# Side-chain replacements in a minibinder for molybdopterin synthase

The target is the catalytic subunit of molybdopterin synthase from Planctomycetota: MSERASELQIKLTPGPIECHDPLRIAGAGAVLTFEGIVRPHEGEREIDGLLYEVYEPMTSRELRRLAEELMATHDIIGCFVEHSVGFVPHGECSFLLQAAAAHRPNALAFIAVFIDRMKQHVPIWKVPQYRGTETE

The starting binder has 72 residues: QIVKFKTAEEAKKFLLNLIRLLLAQVSKNTEAYKMIYSEVKEGKLSFADMKYLVRILRNQHPEVYEEAVAQN

This is the structural model for those sequences.
Amino acid sequence: MSERASELQIKLTPGPIECHDPLRIAGAGAVLTFEGIVRPHEGEREIDGLLYEVYEPMTSRELRRLAEELMATHDIIGCFVEHSVGFVPHGECSFLLQAAAAHRPNALAFIAVFIDRMKQHVPIWKVPQYRGTETE
Amino acid sequence: QIVKFKTAEEAKKFLLNLIRLLLAQVSKNTEAYKMIYSEVKEGKLSFADMKYLVRILRNQHPEVYEEAVAQN
């Protein structure tokens, strides 16, 4: 039986997420990284980017609660969650999720469930900044 | 136009109705909306927070917002 304590870091970043170190944790046999990239369209309309809005302290509290719950149920050894706040241009990263587990099925399942649950439980909203509006 | 509230009680009444309409009509953020509804009902949000949330939700769901305005 593993005696390893789980590790969790959560970060809200003004603007785009620029770079990240690989998550390396002793005992991990799988490390997965998911990057959410702002697409150049919202539906049929072109956008310059997305403005992300949050509701603190609820956003941070719910991110932590969700991560702790899902790490426990999926036996995740380590997790790094980073989400942008404010404006993120298209083509840039707005969400980063890293998960380390002993075996890959756990990490794969965790990533999928976390993203679905985050969209339902964590107050993070995106506001498209549509192309065709110019500022002098 | 964003509805102007003179008191926290006016904002609370409007926000609770707006969230109720959202929960009936949209599938995104539903658990977050349930949680926000509960905290508003319990008096846990400041007047400023409620006004902020109304602005956010108007931007996100303008048609539902207009329905809430019509019922106000």

The target site combines helical residues (M58, R61, E62 and K119 to H121), strand residues (including E53 and W125 to V127) and loop residues (V54, Y55 and V122 to I124). The binder's helix 2 and the loop before it run from target K119 and Q120 across W125 toward M58 and R61. Its helix 3 lies against target E53, Y55 and W125.

All structures and binding changes here come from a structure prediction model and are not measurements. Each design makes its replacements in the best design so far and is compared with it.

## Design 1: M35Y+L53W+Q60A

The combination M35Y+L53W+Q60A is predicted to bind worse than the start. Binder Y35 keeps the methionine's contact with target M58 but trades E62 for Y55. W53 reaches beyond target Y55 to V54 and W125, while A60 gives up a hydrogen bond to the target K126 backbone and most contact with W125. The binder shifts, losing hydrogen bonds from its residues 29 to 31 to target K119 and Q120. The larger rings may displace it, but no single replacement can be blamed.

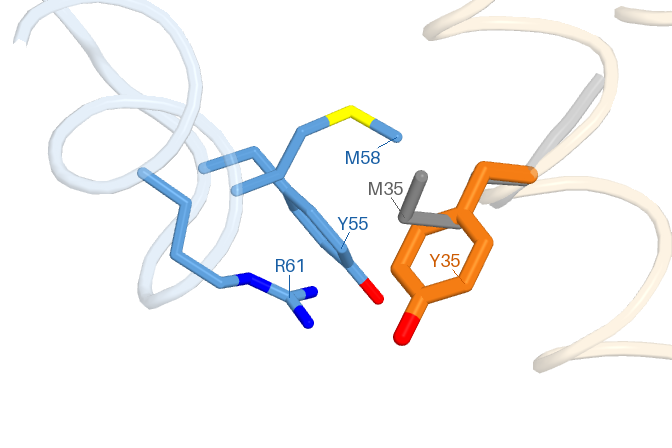
M35Y near target Y55, M58 and R61, with the old binder laid onto the new pose, the old side chain gray, the new one orange and target residues blue. Only one of the repeated predictions is pictured each time, with dashes for its possible hydrogen bonds; the text counts only contacts that most of the models share.

## Design 2: R55K

R55K is predicted to be harmless, with no gain either. The arginine in helix 3 only grazes target E53, and the lysine makes no consistent contact. The charge is conserved and there seems little to lose, so R55 stays.

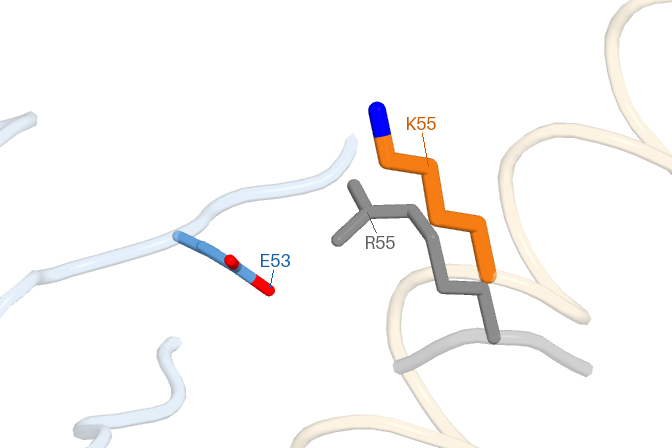
R55K beside target E53.

## Design 3: E39I

E39I is computed to be strongly unfavorable. The glutamate in helix 2 rests against target M58 and forms a salt bridge with R61. With isoleucine, the binder cannot be placed reliably. A plausible reading is that a branched, nonpolar side chain is a poor substitute for a negative charge beside the target arginine.

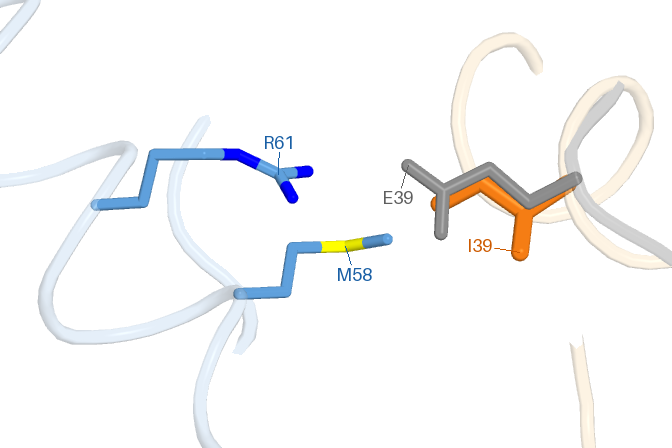
E39I laid onto the earlier pose, with target M58 and R61.

## Design 4: Y52F

With Y52F, the binder is predicted to bind about as well as before. Removing the hydroxyl from this helix 3 residue removes its hydrogen bond to the backbone of target V54, but the ring still lies against target Y55. The hydrogen bond therefore appears dispensable. Without a gain, the tyrosine is retained.

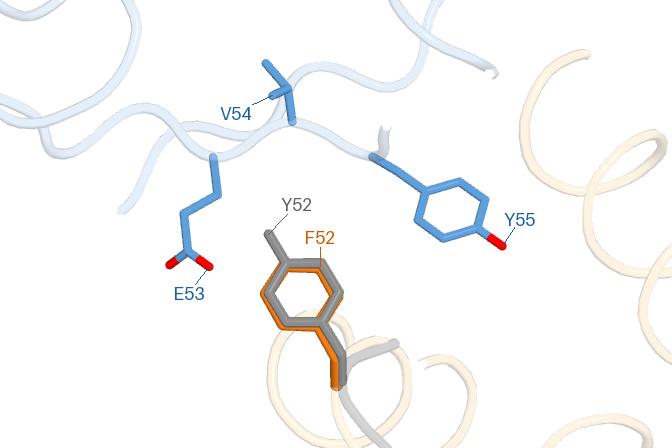
Y52F with target E53, V54 and Y55.

## Design 5: I56K

I56K is predicted to be harmful. The isoleucine in helix 3 sits against target E53 and W125, whereas the lysine variant has no dependable binding arrangement. Although lysine could in principle pair with E53, the result suggests that nonpolar cover for the tryptophan matters more.

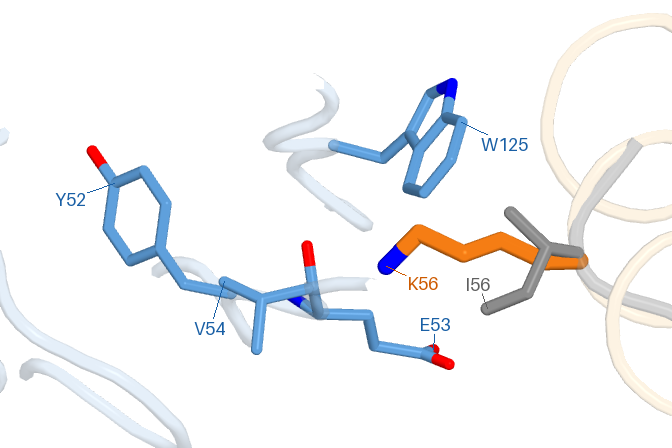
I56K laid onto the earlier pose, with the target's Y52, E53, V54 and W125.

## Design 6: T30Y+A32M+Q60D

Together, T30Y+A32M+Q60D are computed to be unfavorable. Binder T30 and A32, at the start of helix 2, hydrogen-bond to target Q120, and A32 fits against H121 and P123. Binder Q60 meets target W125 and K126. The variant's placement is uncertain, so crowding by the larger residues and a new charge near the tryptophan both remain possible causes.

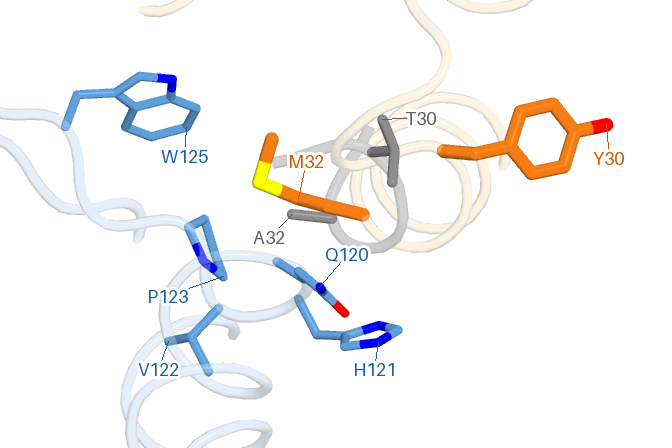
A32M and T30Y with target Q120, H121, V122, P123 and W125.

## Design 7: L45Y

The L45Y variant is predicted to bind far worse. The leucine, in the loop between helices 2 and 3, contacts target Y55. No convincing complex emerges with tyrosine, perhaps because its long, rigid ring does not fit the available space. The start remains the best design so far.

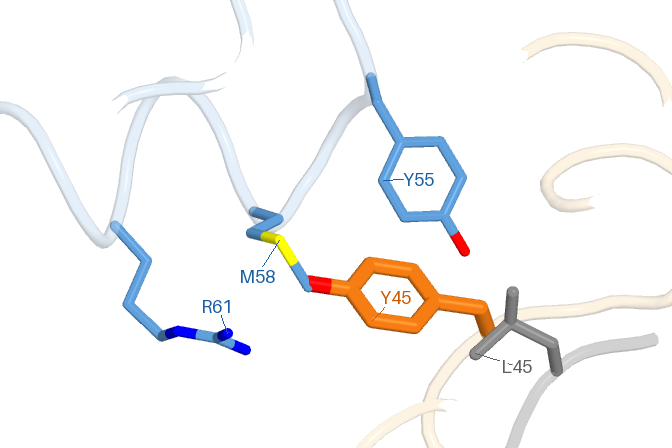
L45Y laid onto the earlier pose, with target Y55, M58 and R61.

## Design 8: K28E

K28E is predicted to be helpful and is carried forward. In the loop before helix 2, lysine and glutamate alike only brush target Q120, so their direct contacts do not explain the gain. One possibility is a longer-range effect, since a negative charge should suit the neighborhood of target K119 better than a positive one.

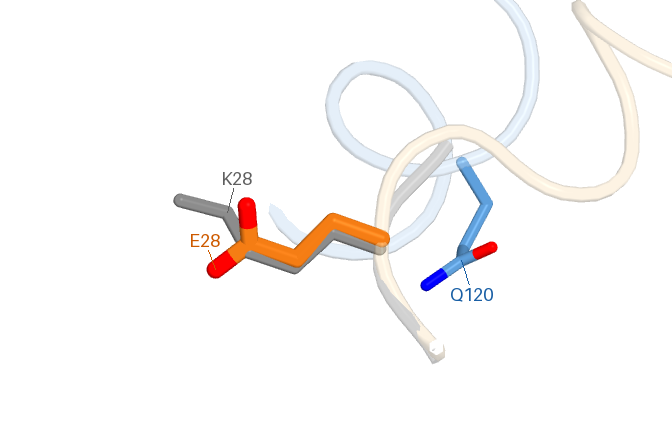
K28E beside target Q120.

## Design 9: I36K+E39Q+R55Q

The set I36K+E39Q+R55Q is predicted to be very harmful. Binder I36 lies against target M58 and W125, E39 pairs with target R61, and in the best design so far R55 forms a salt bridge with target E53. The variant cannot be positioned with confidence. It puts a charge into a nonpolar contact and neutralizes the salt-bridging residues, effects that cannot be separated here.

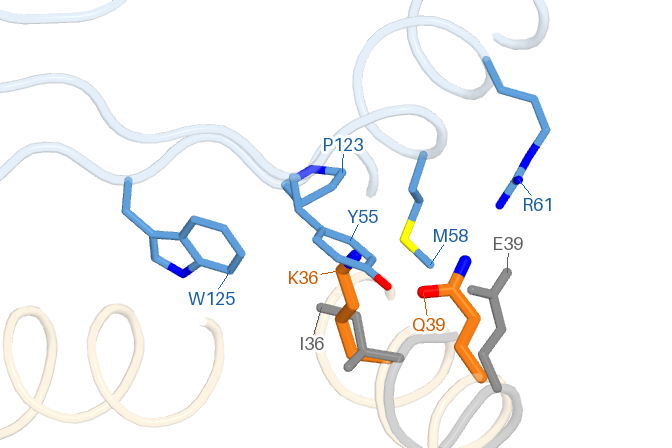
I36K and E39Q laid onto the earlier pose, with target Y55, M58, R61, P123 and W125.

## Design 10: E31P

E31P is computed to be highly unfavorable. Binder E31 touches target Q120 and H121, and its backbone hydrogen-bonds to that of Q120. Proline has no amide hydrogen to donate, which probably explains why the variant lacks a well-defined pose. Proline often suits the first turn of a helix, but here that turn's backbone is part of the interface.

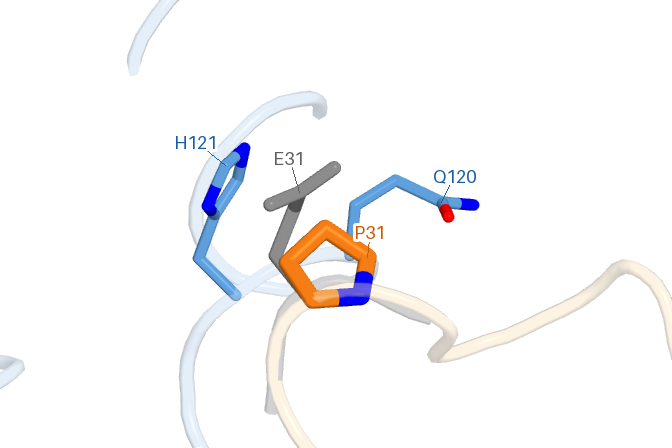
E31P with target Q120 and H121.

## Design 11: S27Q+I56D+Q60D

A binder carrying S27Q+I56D+Q60D is predicted to bind much worse. Beforehand, its S27 backbone hydrogen-bonds to target Q120, I56 contacts target E53 and W125, and Q60 also leans on W125. The new contacts cannot be assigned reliably. Aspartates would cover tryptophan poorly and could repel E53, although S27Q may contribute too.

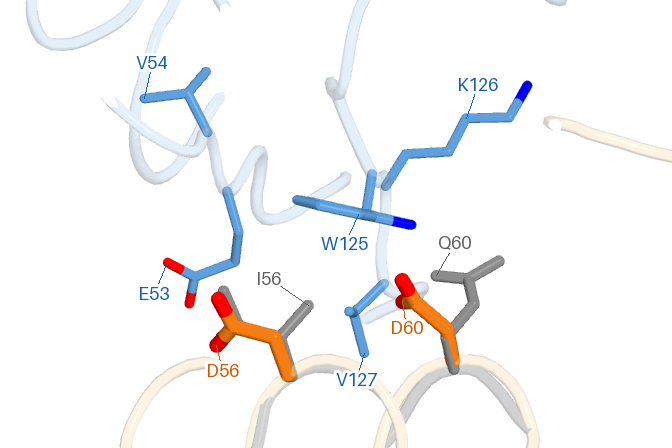
I56D and Q60D laid onto the earlier pose, with target E53, V54, W125, K126 and V127.

## Design 12: Q60A

On its own, Q60A is computed to be strongly favorable, and it joins K28E in the best design so far. The glutamine in this background touches target W125 but no longer hydrogen-bonds to K126. Alanine keeps the W125 contact, and neighboring binder N59 now reaches target V127. A small, helix-favoring residue may let helix 3 settle against the strand. The same replacement appears in design 1, showing how a combination can conceal a useful change.

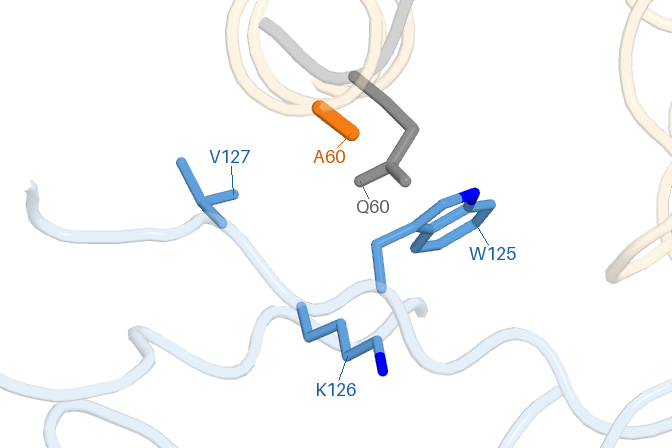
Q60A with target W125, K126 and V127.

## Design 13: M35N

M35N is computed to be neutral and is not kept. Methionine in helix 2 contacts target M58 and E62, while the shorter, polar asparagine reaches only M58. The E62 contact apparently adds little.

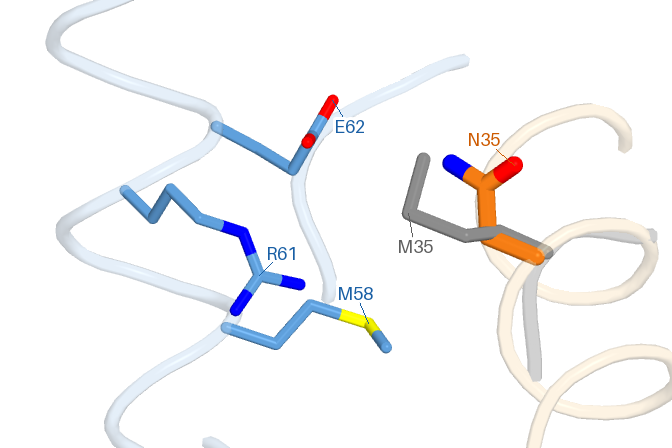
M35N with target M58, R61 and E62.

## Design 14: A32V+L45V+N59R

With A32V+L45V+N59R, the design is predicted to bind better, and all three replacements are carried forward. Binder V32 preserves the backbone hydrogen bond to target Q120 and extends its packing from H121 and P123 to V122 and W125. Binder R59 keeps the contact with target V127 and adds a salt bridge to E53. V45, by contrast, largely withdraws from target Y55. The added contacts plausibly outweigh this loss, but none of the replacements is tested alone.

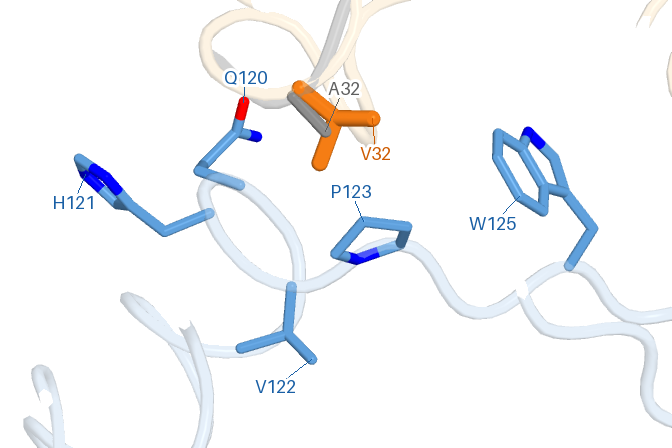
A32V with target Q120, H121, V122, P123 and W125.

## Design 15: T30Q

T30Q is predicted to leave binding about the same. Glutamine loses the threonine's side-chain hydrogen bond to target Q120 but keeps the one made by the backbone. This suggests that the main chain does the more important work at this position. T30 stays.

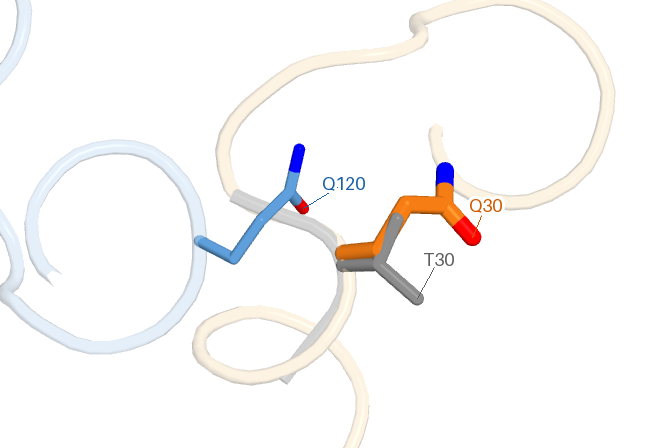
T30Q beside target Q120.

## Design 16: L57M

The replacement L57M is predicted to be harmless but brings no advantage, so it is set aside. Leucine in helix 3 rests on target W125, which methionine only skims. Binder V32, Y33, I36, I56 and A60 also surround that tryptophan and may make up for the looser contact.

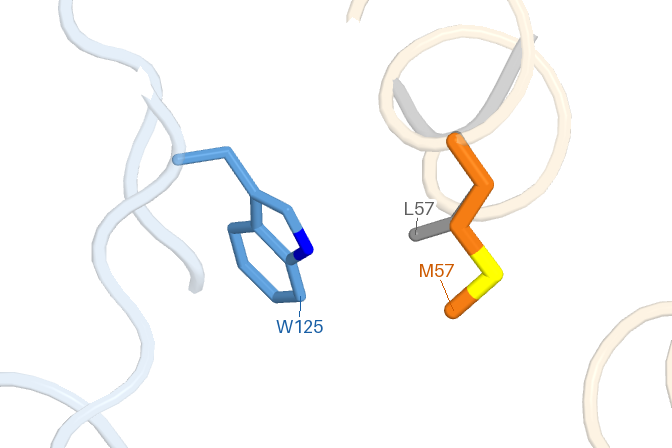
L57M beside target W125.

## Design 17: E28R

E28R is predicted to be severely harmful. The glutamate only lightly touches target K119 and Q120, and arginine finds no lasting partner. Binder S27, N29 and T30 lose backbone hydrogen bonds to those target residues, and new contacts with target E53, Y55 and M58 do not compensate. Together with design 8, this suggests that positive charge at position 28 is disfavored, possibly through repulsion from K119.

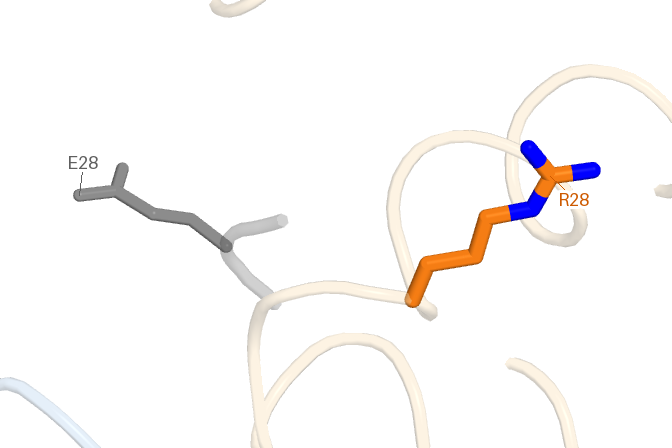
E28R with the old binder laid onto the new pose and no target residue close enough to draw.

## Design 18: E39D

For E39D, the computed effect is neutral, and glutamate is retained. The shorter aspartate loses the salt bridge to target R61 and has only a marginal contact with M58. That salt bridge thus seems unnecessary in this background. The contrast with isoleucine in design 3 may instead reflect a preference for negative charge or polarity.

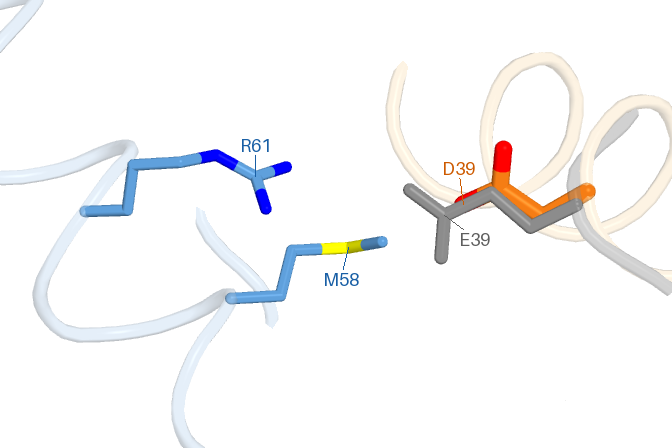
E39D with target M58 and R61.

## Design 19: I36V+D49T+L53V

I36V+D49T+L53V is computed to be very unfavorable. Binder I36 spans target M58 and W125, while D49 and L53 in helix 3 lie against target Y55. The variant yields no trustworthy complex. The shorter valines may leave gaps, and additional beta-branched residues may weaken helix 3, but the individual effects are unresolved.

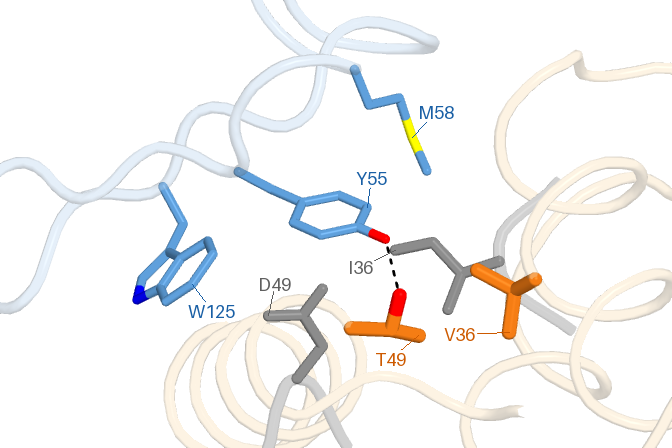
I36V and D49T with target Y55, M58 and W125.

## The final design and the target's preferences

The best design overall is design 14, which carries K28E+A32V+L45V+N59R+Q60A and is predicted to bind far better than the start.

Its sequence is: QIVKFKTAEEAKKFLLNLIRLLLAQVSENTEVYKMIYSEVKEGKVSFADMKYLVRILRRAHPEVYEEAVAQN

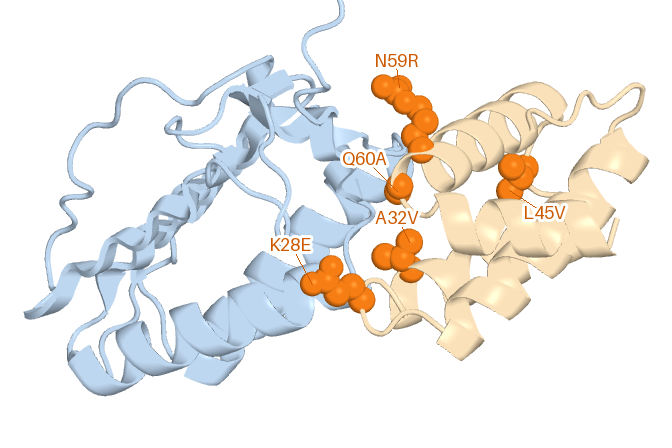
The final complex, with the target pale blue, the binder pale orange and side chains that differ from the start as orange spheres.

The predictions favor a binder whose residues 27 and 29 to 32 make backbone hydrogen bonds to target K119 and Q120. In this stretch they prefer glutamate to lysine or arginine at position 28, and they disfavor proline at 31.

Around target W125, Y55 and M58, they favor well-fitted, mostly nonpolar side chains: Y33, I36, L53 and I56, with an aromatic ring at 52 and a small alanine at 60. Of these, the choices at 56 and 60 have the clearest support from single replacements. Valine at 32 and 45 and arginine at 59 are supported only as a group. An acidic residue of either length suits binder position 39, near target R61, while positions 30, 35, 52, 55 and 57 tolerate the single replacements tried.

The changes to avoid, by these predictions, are a charge at binder position 56, isoleucine at 39 and a bulky tyrosine at 45. With less certainty, because they occur only in combinations, the same holds for charges at 36 and 60 and for shorter side chains at 36 and 53.